Binder design against an ArnR1-like winged helix-turn-helix protein

The target was an ArnR1-like winged helix-turn-helix domain-containing protein from a Chlamydiota bacterium: MTQRKKSKEERFLQKLYEFAKASGDPENEVDRYKVGKELGEHTRGIDHTVQILTKIGFTKKSENNLIYLTEAGLAFLKHNF

The starting antibody Fv, with heavy (H:) and light (L:) residues numbered sequentially along each chain and prefixed to distinguish them from the target's, was: VH: EVQLVESGGGLVQPGGSLRLSCAASGYTFSTSVMNWVRQAPGKGLEWVGMIMVVSSLARYNQKFKDRFTISVDKSKNTLYLQMNSLRAEDTAVYYCARMDTGSGSFALDYWGQGTLVTVSS VL: DIQMTQSPSSLSASVGDRVTITCRASKTISKFLAWYQQKPGKAPKLLIYSASTLQSGVPSRFSGSGSGTDFTLTISSLQPEDFATYYCQQGKKIPSTFGQGTKVEIK

Computed backbone of the complex, before any changes:
């Protein structure tokens, strides 16, 4: 049981990391809608979260719907693992 | 134009507390990562921590995590550093700084002027 | 923590000299290395990020190179306004860490 409600950004970053790591490398590209569907988000909400995380510099967009963690995004998450 | 202005520094006794402020303007504060960095007189730079403003989620240099708290007030575009149980070695100029969004690293592209904290009996 | 070691700690140089400062990381940091200039009583100023990318508004006489553990800041022709202390910073792992600084003084 968590002590506080995690933000959409935090939950998305964590799930992105889990999918990327499961595919072999925490920096691997992952479909943003695969991540968001696992979190119960619909397309518009997913795109908004990705826009924020990209503006922050924790994720970068690739071709099509693919995104990946930057080194800063990964370092930010590793503090929690 | 990006501006960062620290305030709240001053003289405090050991064991005391102090809250520093950093007023931000000229950019979208809510989609930024803000940092605190300190510099003891005549010494180098030391990273204190950072905060992802949109979520108010902070990360710390572990040497400070039990005594220092980073927070934000998004409505005021203001970053805070709450310092408790202050020690003489905490005497330093404290800077707020913005993380550059384009690098994917902790490059700090804008800094405030700093505010001096002196911890002395 | 990743330790950043700068060399030299200080140097004396004349206007027009080529100046080279090195920074070594205790573990690989890929290219996530920034360089800062700091003058007395002032905040640091970002010069270089991602090891070699020049920050907007920084004169082209400044350049950076390296990846992994060994990095270099070069000033091709030192100017009067370049006498300052220079710091490297790794941005790969928390806590982010700085080198101890290199003071560049007038000869």
């Amino acid at each position: 049981m968590t002590q506080r409600k995690k933000s959409k950004e935090e939950r998305f970053l964590q799930k992105l990391y889990e999918f990327a790591k499961a595919s072999g490398d925490p920096e691997n590209e992952v479909d943003r809608y695969k991540v968001g569907k696992e979190l119960g988000e619909h397309t518009r909400g997913i795109d908004h979260t990705v826009q924020i995380l990209t503006k922050i510099g924790f994720t970068k967009k690739s071709e099509n719907n693919l995104i990946y963690l930057t080194e800063a995004g990964l370092a930010f998450l590793k503090h929690n693992f | 134009e990006v501006q960062l202005v620290e305030s709240g520094g001053g003289l405090v006794q050991p064991g005391g507390s102090l809250r520093l402020s950093c007023a931000a303007s000229g950019y979208t504060f809510s989609t930024s990562v803000m940092n605190w960095v300190r510099q003891a007189p005549g010494k180098g730079l030391e990273w204190v921590g950072m905060i992802m403003v949109v979520s108010s989620l902070a990360r710390y240099n572990q040497k400070f995590k039990d005594r220092f708290t980073i927070s934000v007030d998004k409505s005021k575009n203001t970053l805070y550093l709450q310092m408790n149980s202050l020690r003489a070695e905490d005497t330093a100029v404290y800077y707020c700084a913005r993380m550059d969004t384009g690098s994917g690293s902790f490059a700090l592209d804008y800094w405030g002027q700093g505010t001096l904290v002196t911890v002395s009996s | 923590d990743i330790q950043m070691t700068q060399s030299p700690s200080s140097l004396s140089a004349s206007v027009g000299d080529r100046v080279t400062i090195t920074c070594r990381a205790s573990k690989t940091i890929s290219k996530f290395l920034a360089w800062y200039q700091q003058k007395p009583g002032k905040a640091p100023k970002l010069l270089i990020y991602s090891a070699s990318t020049l920050q907007s508004g920084v004169p082209s006489r400044f350049s950076g190179s390296g990846s992994g553990t060994d990095f270099t800041l070069t000033i091709s022709s030192l100017q009067p306004e370049d006498f300052a202390t220079y710091y490297c910073q790794q941005g790969k792992k928390i806590p982010s860490t700085f080198g101890q600084g290199t003071k560049v003084e007038i000869k």

All structures and binding changes came from computed predictions for each variant, not from measurement.

The first round made the replacement H:Leu57Phe, at a leucine that lay against target Glu10 and Phe76. With it introduced, the prediction was looser binding, and the starting design remained the parent, the best design so far. The ring kept both contacts and reached Arg4, but L:Ile94 lost His79. The extra bulk may have disturbed the fit elsewhere.

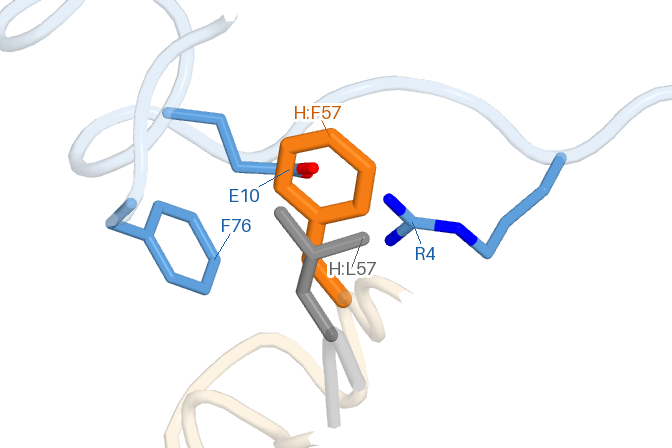
H:Leu57Phe beside Arg4, Glu10 and Phe76, with the old side chain gray, the new one orange and target residues blue. Each close-up shows one of several predicted models, with close polar atoms joined by dashes; the description keeps to bonds found in a majority of the models.

Round two tried H:Thr31Glu, where threonine only grazed Lys55 and Ile56. In this variant, predicted binding was far stronger than in the parent, and the replacement was carried forward. The glutamate rested against Lys55 and formed a salt bridge with it, while H:Met52 gained Leu13 and H:Met99 gained Gly57. A longer, negatively charged side chain probably suited the lysine's positive charge.

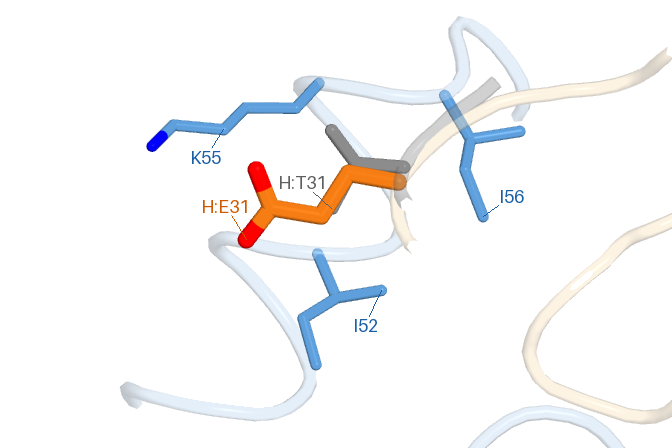
H:Thr31Glu with target Ile52, Lys55 and Ile56.

In round three, L:Lys92Arg changed a lysine in marginal contact with Glu71 and Ala75. It was a predicted loss for binding and was dropped. Arginine made a salt bridge to Glu71, and L:Ile94 picked up Ala75. These apparently favorable contacts did not explain the loss.

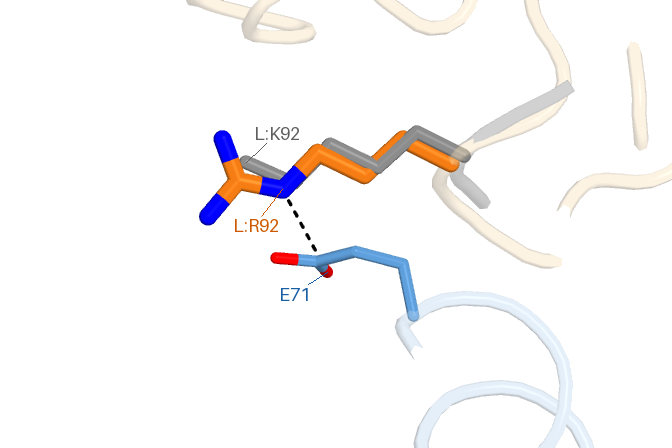
L:Lys92Arg with target Glu71.

Round four combined H:Glu31Ser and H:Met52His. The glutamate had paired with Lys55, and the methionine had nestled among Leu13, Ile56, Phe58 and Phe76. When both replacements entered the parent, modelled binding was greatly weakened, and neither was kept. The complex could not be placed reliably. Removing the salt bridge and putting a polar ring into a hydrophobic patch were both plausible causes.

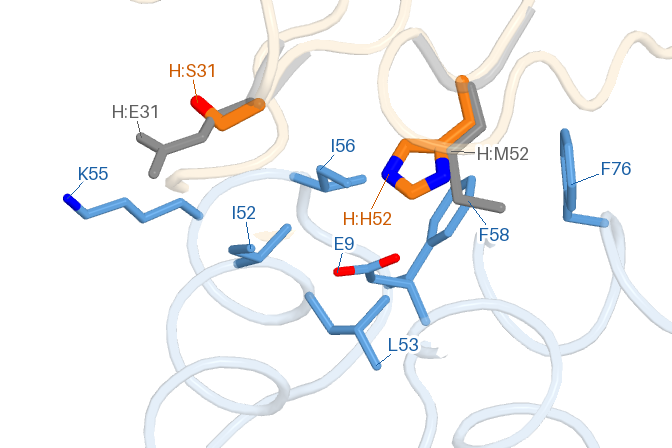
H:Glu31Ser and H:Met52His laid onto the parent's pose, near target Lys55, Ile56, Phe58 and Phe76.

Round five tested L:Phe32Leu, at a ring that leaned on Glu71. With leucine swapped in, the antibody was expected to bind much like the parent, which was retained. Leucine still met Glu71, and L:Lys92 gained a salt bridge to that residue. A close approach of like charges between L:Lys93 and Lys78 disappeared, as did the contact of H:Met99 with Gly57. An aromatic ring seemed unnecessary here.

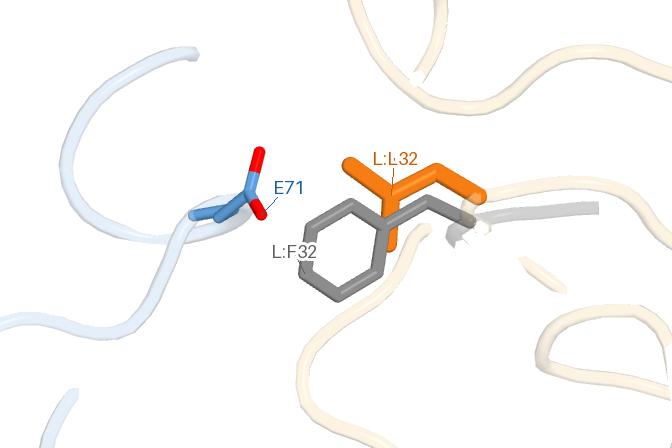
L:Phe32Leu with target Glu71.

Round six paired H:Ser55Gln with H:Thr101Tyr. The serine had brushed Arg4 and Ser7, and the threonine had sat against Lys55. Introducing the pair gave much looser predicted binding, so the parent stood. No dependable binding geometry emerged. Either larger side chain might have crowded the interface, but their effects were not separated.

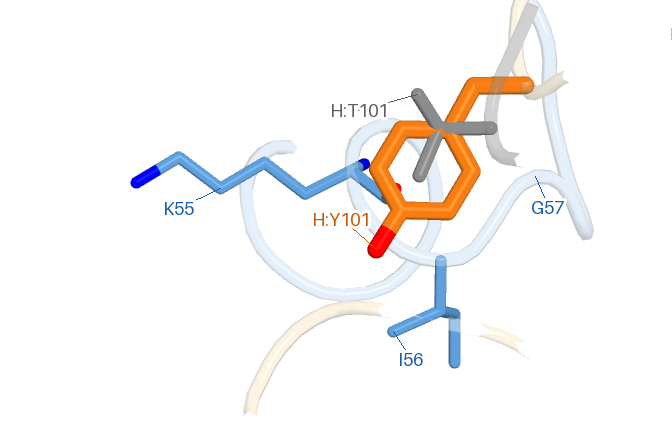
H:Thr101Tyr with target Lys55, Ile56 and Gly57.

In round seven, H:Phe106Ala removed a ring that covered Ala72 and Ala75 on a target helix. The variant's computed binding was far weaker than the parent's, and it was discarded. Backbone hydrogen bonds appeared from H:Ala106 to Glu71 and from H:Ser103 to Lys60, but H:Met99 lost Gly57 and Phe58. The new bonds apparently could not make up for the missing hydrophobic packing.

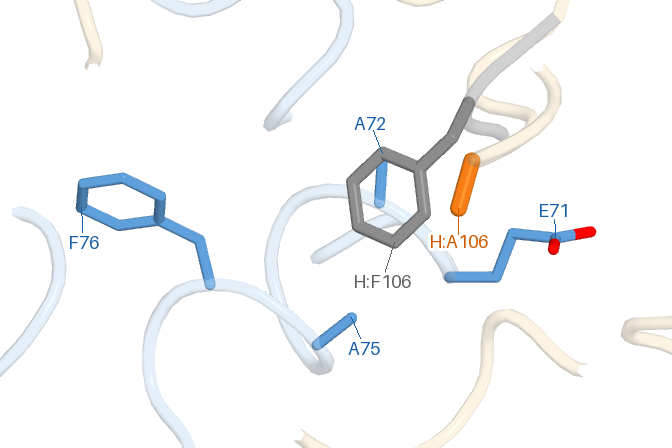
H:Phe106Ala with target Glu71, Ala72, Ala75 and Phe76.

Round eight put H:Phe106Trp at the same position over Ala72 and Ala75. This was a large predicted loss for binding, and phenylalanine stayed. Tryptophan still touched both alanines, although H:Met99 lost Gly57. The contacts hardly accounted for so large a drop, but alongside the alanine result it suggested a site needing a close match in size and shape.

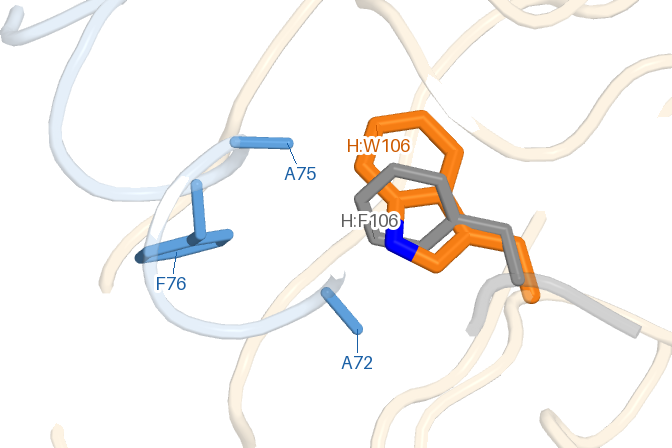
H:Phe106Trp with target Ala72, Ala75 and Phe76.

Round nine joined H:Gly104Tyr to H:Phe106Tyr. The glycine had made a backbone-to-backbone hydrogen bond with Ala72, next to the phenylalanine's contacts with Ala72 and Ala75. When the two were introduced, predicted binding fell sharply, and the parent was kept. The variant had no trustworthy pose. Bulk in place of glycine may have blocked the close backbone approach, or the added hydroxyl at H:106 may have suited the alanines poorly.

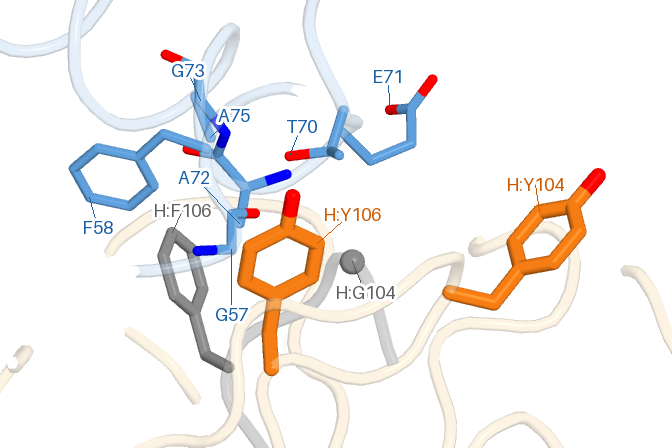
H:Gly104Tyr and H:Phe106Tyr laid onto the parent's pose, near target Phe58, Glu71, Ala72 and Ala75.

Round ten brought H:Ser32Thr and L:Lys92Tyr, at residues that only skimmed the target, the serine at Ile56 and the lysine at Glu71 and Ala75. With both swapped in, modelled binding ended up about level with the parent's, and neither was adopted. Threonine stayed at the fringe of Ile56, while tyrosine met Lys78. Gains elsewhere, including a salt bridge from H:Arg59 to Glu10, may have offset lost contacts with Leu13, Gly57 and Lys55.

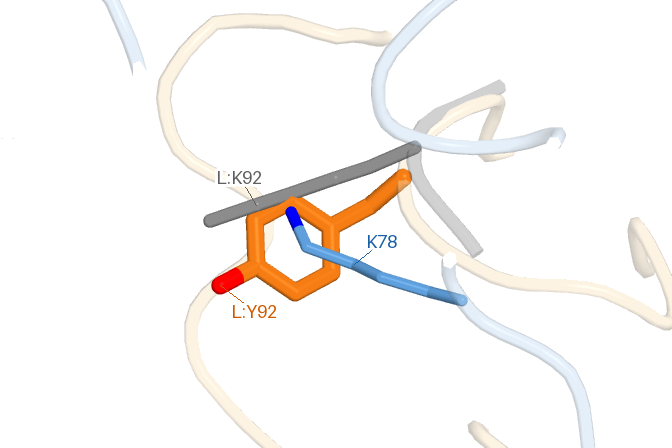
L:Lys92Tyr with target Lys78, the parent laid onto the variant's pose.

Round eleven tried L:Lys92Trp, again replacing the lysine near Glu71 and Ala75. Its introduction gave looser predicted binding, and it was set aside. Tryptophan lay against Lys78 and made a backbone hydrogen bond to it, and the antibody shifted on the target. Despite new contacts with Ile56, Glu10 and Thr70, H:Met52 lost Leu13, H:Val54 lost Glu9 and H:Met99 lost Gly57. The shift perhaps cost more than it gained.

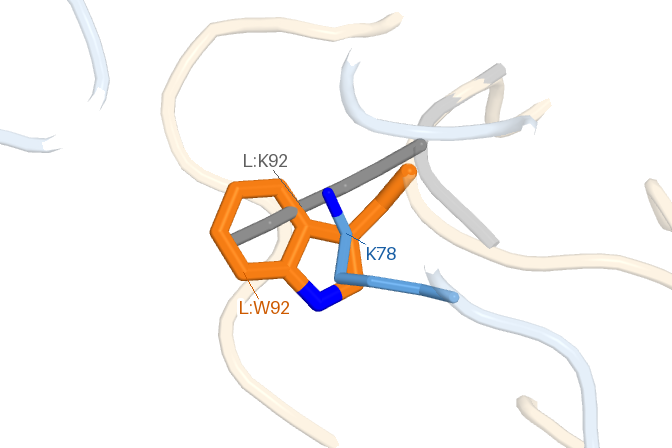
L:Lys92Trp with target Lys78, the parent laid onto the variant's pose.

Round twelve combined H:Ser55Ala and H:Gly102Tyr. The serine had lightly touched Arg4 and Ser7, and the glycine had just reached Lys60. In this variant, computed binding was stronger, and it became the parent. Alanine only grazed Ser7, H:Tyr102 made a backbone hydrogen bond to Lys60, and H:Thr101 gained a hydrogen bond to the backbone of Lys55. The CDR-H3 loop may have become better seated, though neither replacement could be credited alone.

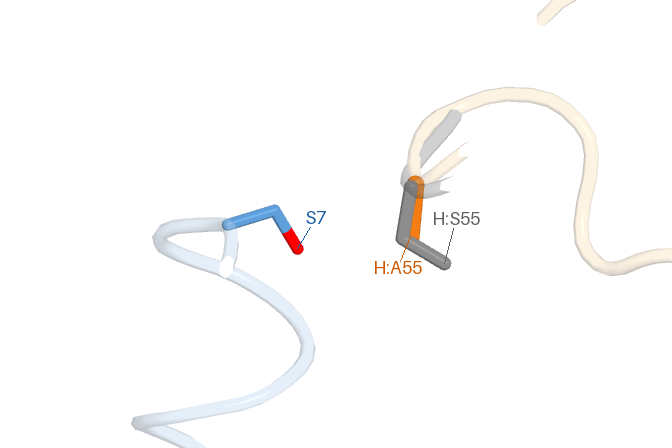
H:Ser55Ala with target Ser7.

Round thirteen made H:Met52His and H:Leu57Lys. The methionine had contacted Ile56, Phe58 and Phe76, and the leucine Glu10 and Phe76. The pair was a large predicted loss for binding and was not kept. As in the earlier round containing H:Met52His, no reliable pose resulted. That cast suspicion on histidine without isolating it, since lysine could also have spoiled the nonpolar packing around Phe76.

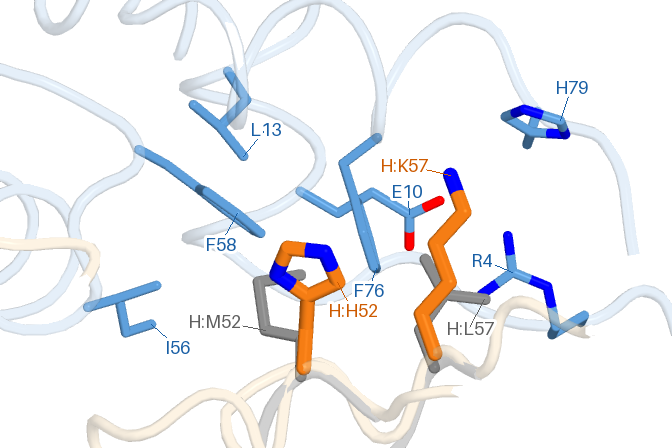
H:Met52His and H:Leu57Lys laid onto the parent's pose, near target Glu10, Ile56, Phe58 and Phe76.

Round fourteen tested L:Lys92Tyr alone, in a parent whose lysine now rested on Glu71. When it was introduced, modelled binding weakened, so lysine stayed. Tyrosine again met Lys78, and H:Arg59 gained bonds to Glu10 and His79. However, H:Met99 lost Gly57 and Phe58, and H:Thr101 traded its hydrogen bond with Lys55 for contact with Ile56. The contrast with round ten might have reflected the changed parent or the absence of H:Ser32Thr.

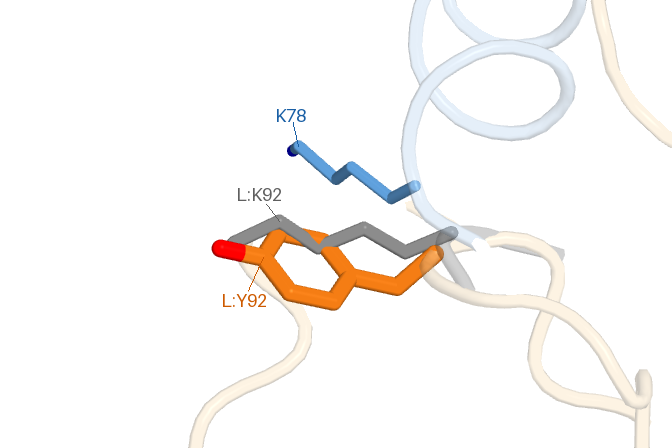
L:Lys92Tyr beside target Lys78, with the parent superimposed on the variant's pose.

Round fifteen paired H:Asp100Met with L:Ser96Thr. The aspartate had scarcely reached Ile56, and the serine had no consistent target contact. With these swapped in, the antibody ended up a stronger predicted binder, and both were carried forward. Neither new side chain added a contact. H:Tyr102, however, settled against Thr54 and Lys55 and formed a backbone-to-backbone hydrogen bond with Lys55, as H:Thr101 lost its own bond there. One or both replacements probably acted indirectly on the loop's shape.

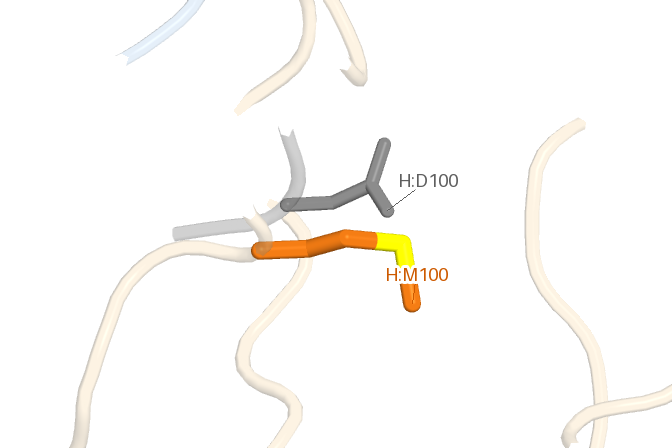
H:Asp100Met, with no target residue near enough to be drawn.

Round sixteen tried L:Lys93Gln, at a lysine in faint contact with Ala75. Introducing it left predicted binding about steady, and the parent was retained. Glutamine touched Ala75 just as lightly, while L:Ile94 lost its contact with that alanine. The charge at L:93 appeared to matter little.

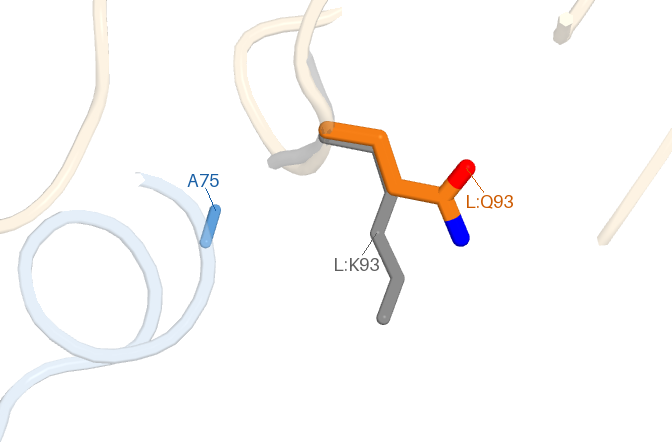
L:Lys93Gln with target Ala75.

The best design carried H:Thr31Glu, H:Ser55Ala, H:Asp100Met, H:Gly102Tyr and L:Ser96Thr. Its interface was confidently modelled, and it was predicted to bind far better than the starting antibody: VH: EVQLVESGGGLVQPGGSLRLSCAASGYTFSESVMNWVRQAPGKGLEWVGMIMVVASLARYNQKFKDRFTISVDKSKNTLYLQMNSLRAEDTAVYYCARMMTYSGSFALDYWGQGTLVTVSS VL: DIQMTQSPSSLSASVGDRVTITCRASKTISKFLAWYQQKPGKAPKLLIYSASTLQSGVPSRFSGSGSGTDFTLTISSLQPEDFATYYCQQGKKIPTTFGQGTKVEIK

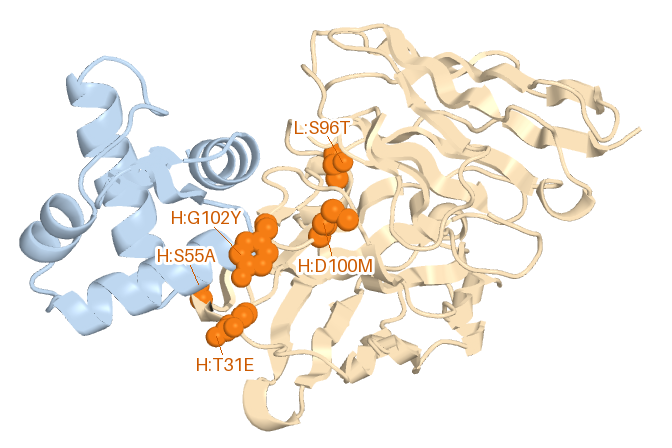
The whole final complex, with the target pale blue, the binder pale orange and side chains that differ from the start as orange spheres.

For this target, the predictions favored an acidic side chain at H:31 facing Lys55, the only gain traced to a single replacement. They also favored keeping nonpolar side chains over Leu13, Ile56, Phe58 and Phe76, supplied by H:Val33, H:Met50, H:Met52, H:Leu57 and H:Met99. Against the helix bearing Ala72 and Ala75, they preferred glycine at H:104 and phenylalanine at H:106, with H:Arg59 and L:Ile94 extending the interface to His79. H:Tyr102 beside Thr54 and Lys55 belonged to the favored design, though it arrived as part of a pair, as did H:Ala55, H:Met100 and L:Thr96.

The predictions disfavored shrinking or enlarging H:Phe106, placing phenylalanine at H:57, and exchanging L:Lys92 alone for arginine or a large aromatic residue. On the less certain evidence of paired replacements, they also disfavored polar residues at H:52 and H:57 and added bulk at H:55, H:101 and H:104. Leucine at L:32 and glutamine at L:93 were tolerated. An extra salt bridge was not enough by itself, since those to Glu71 and Glu10 never came with better predicted binding.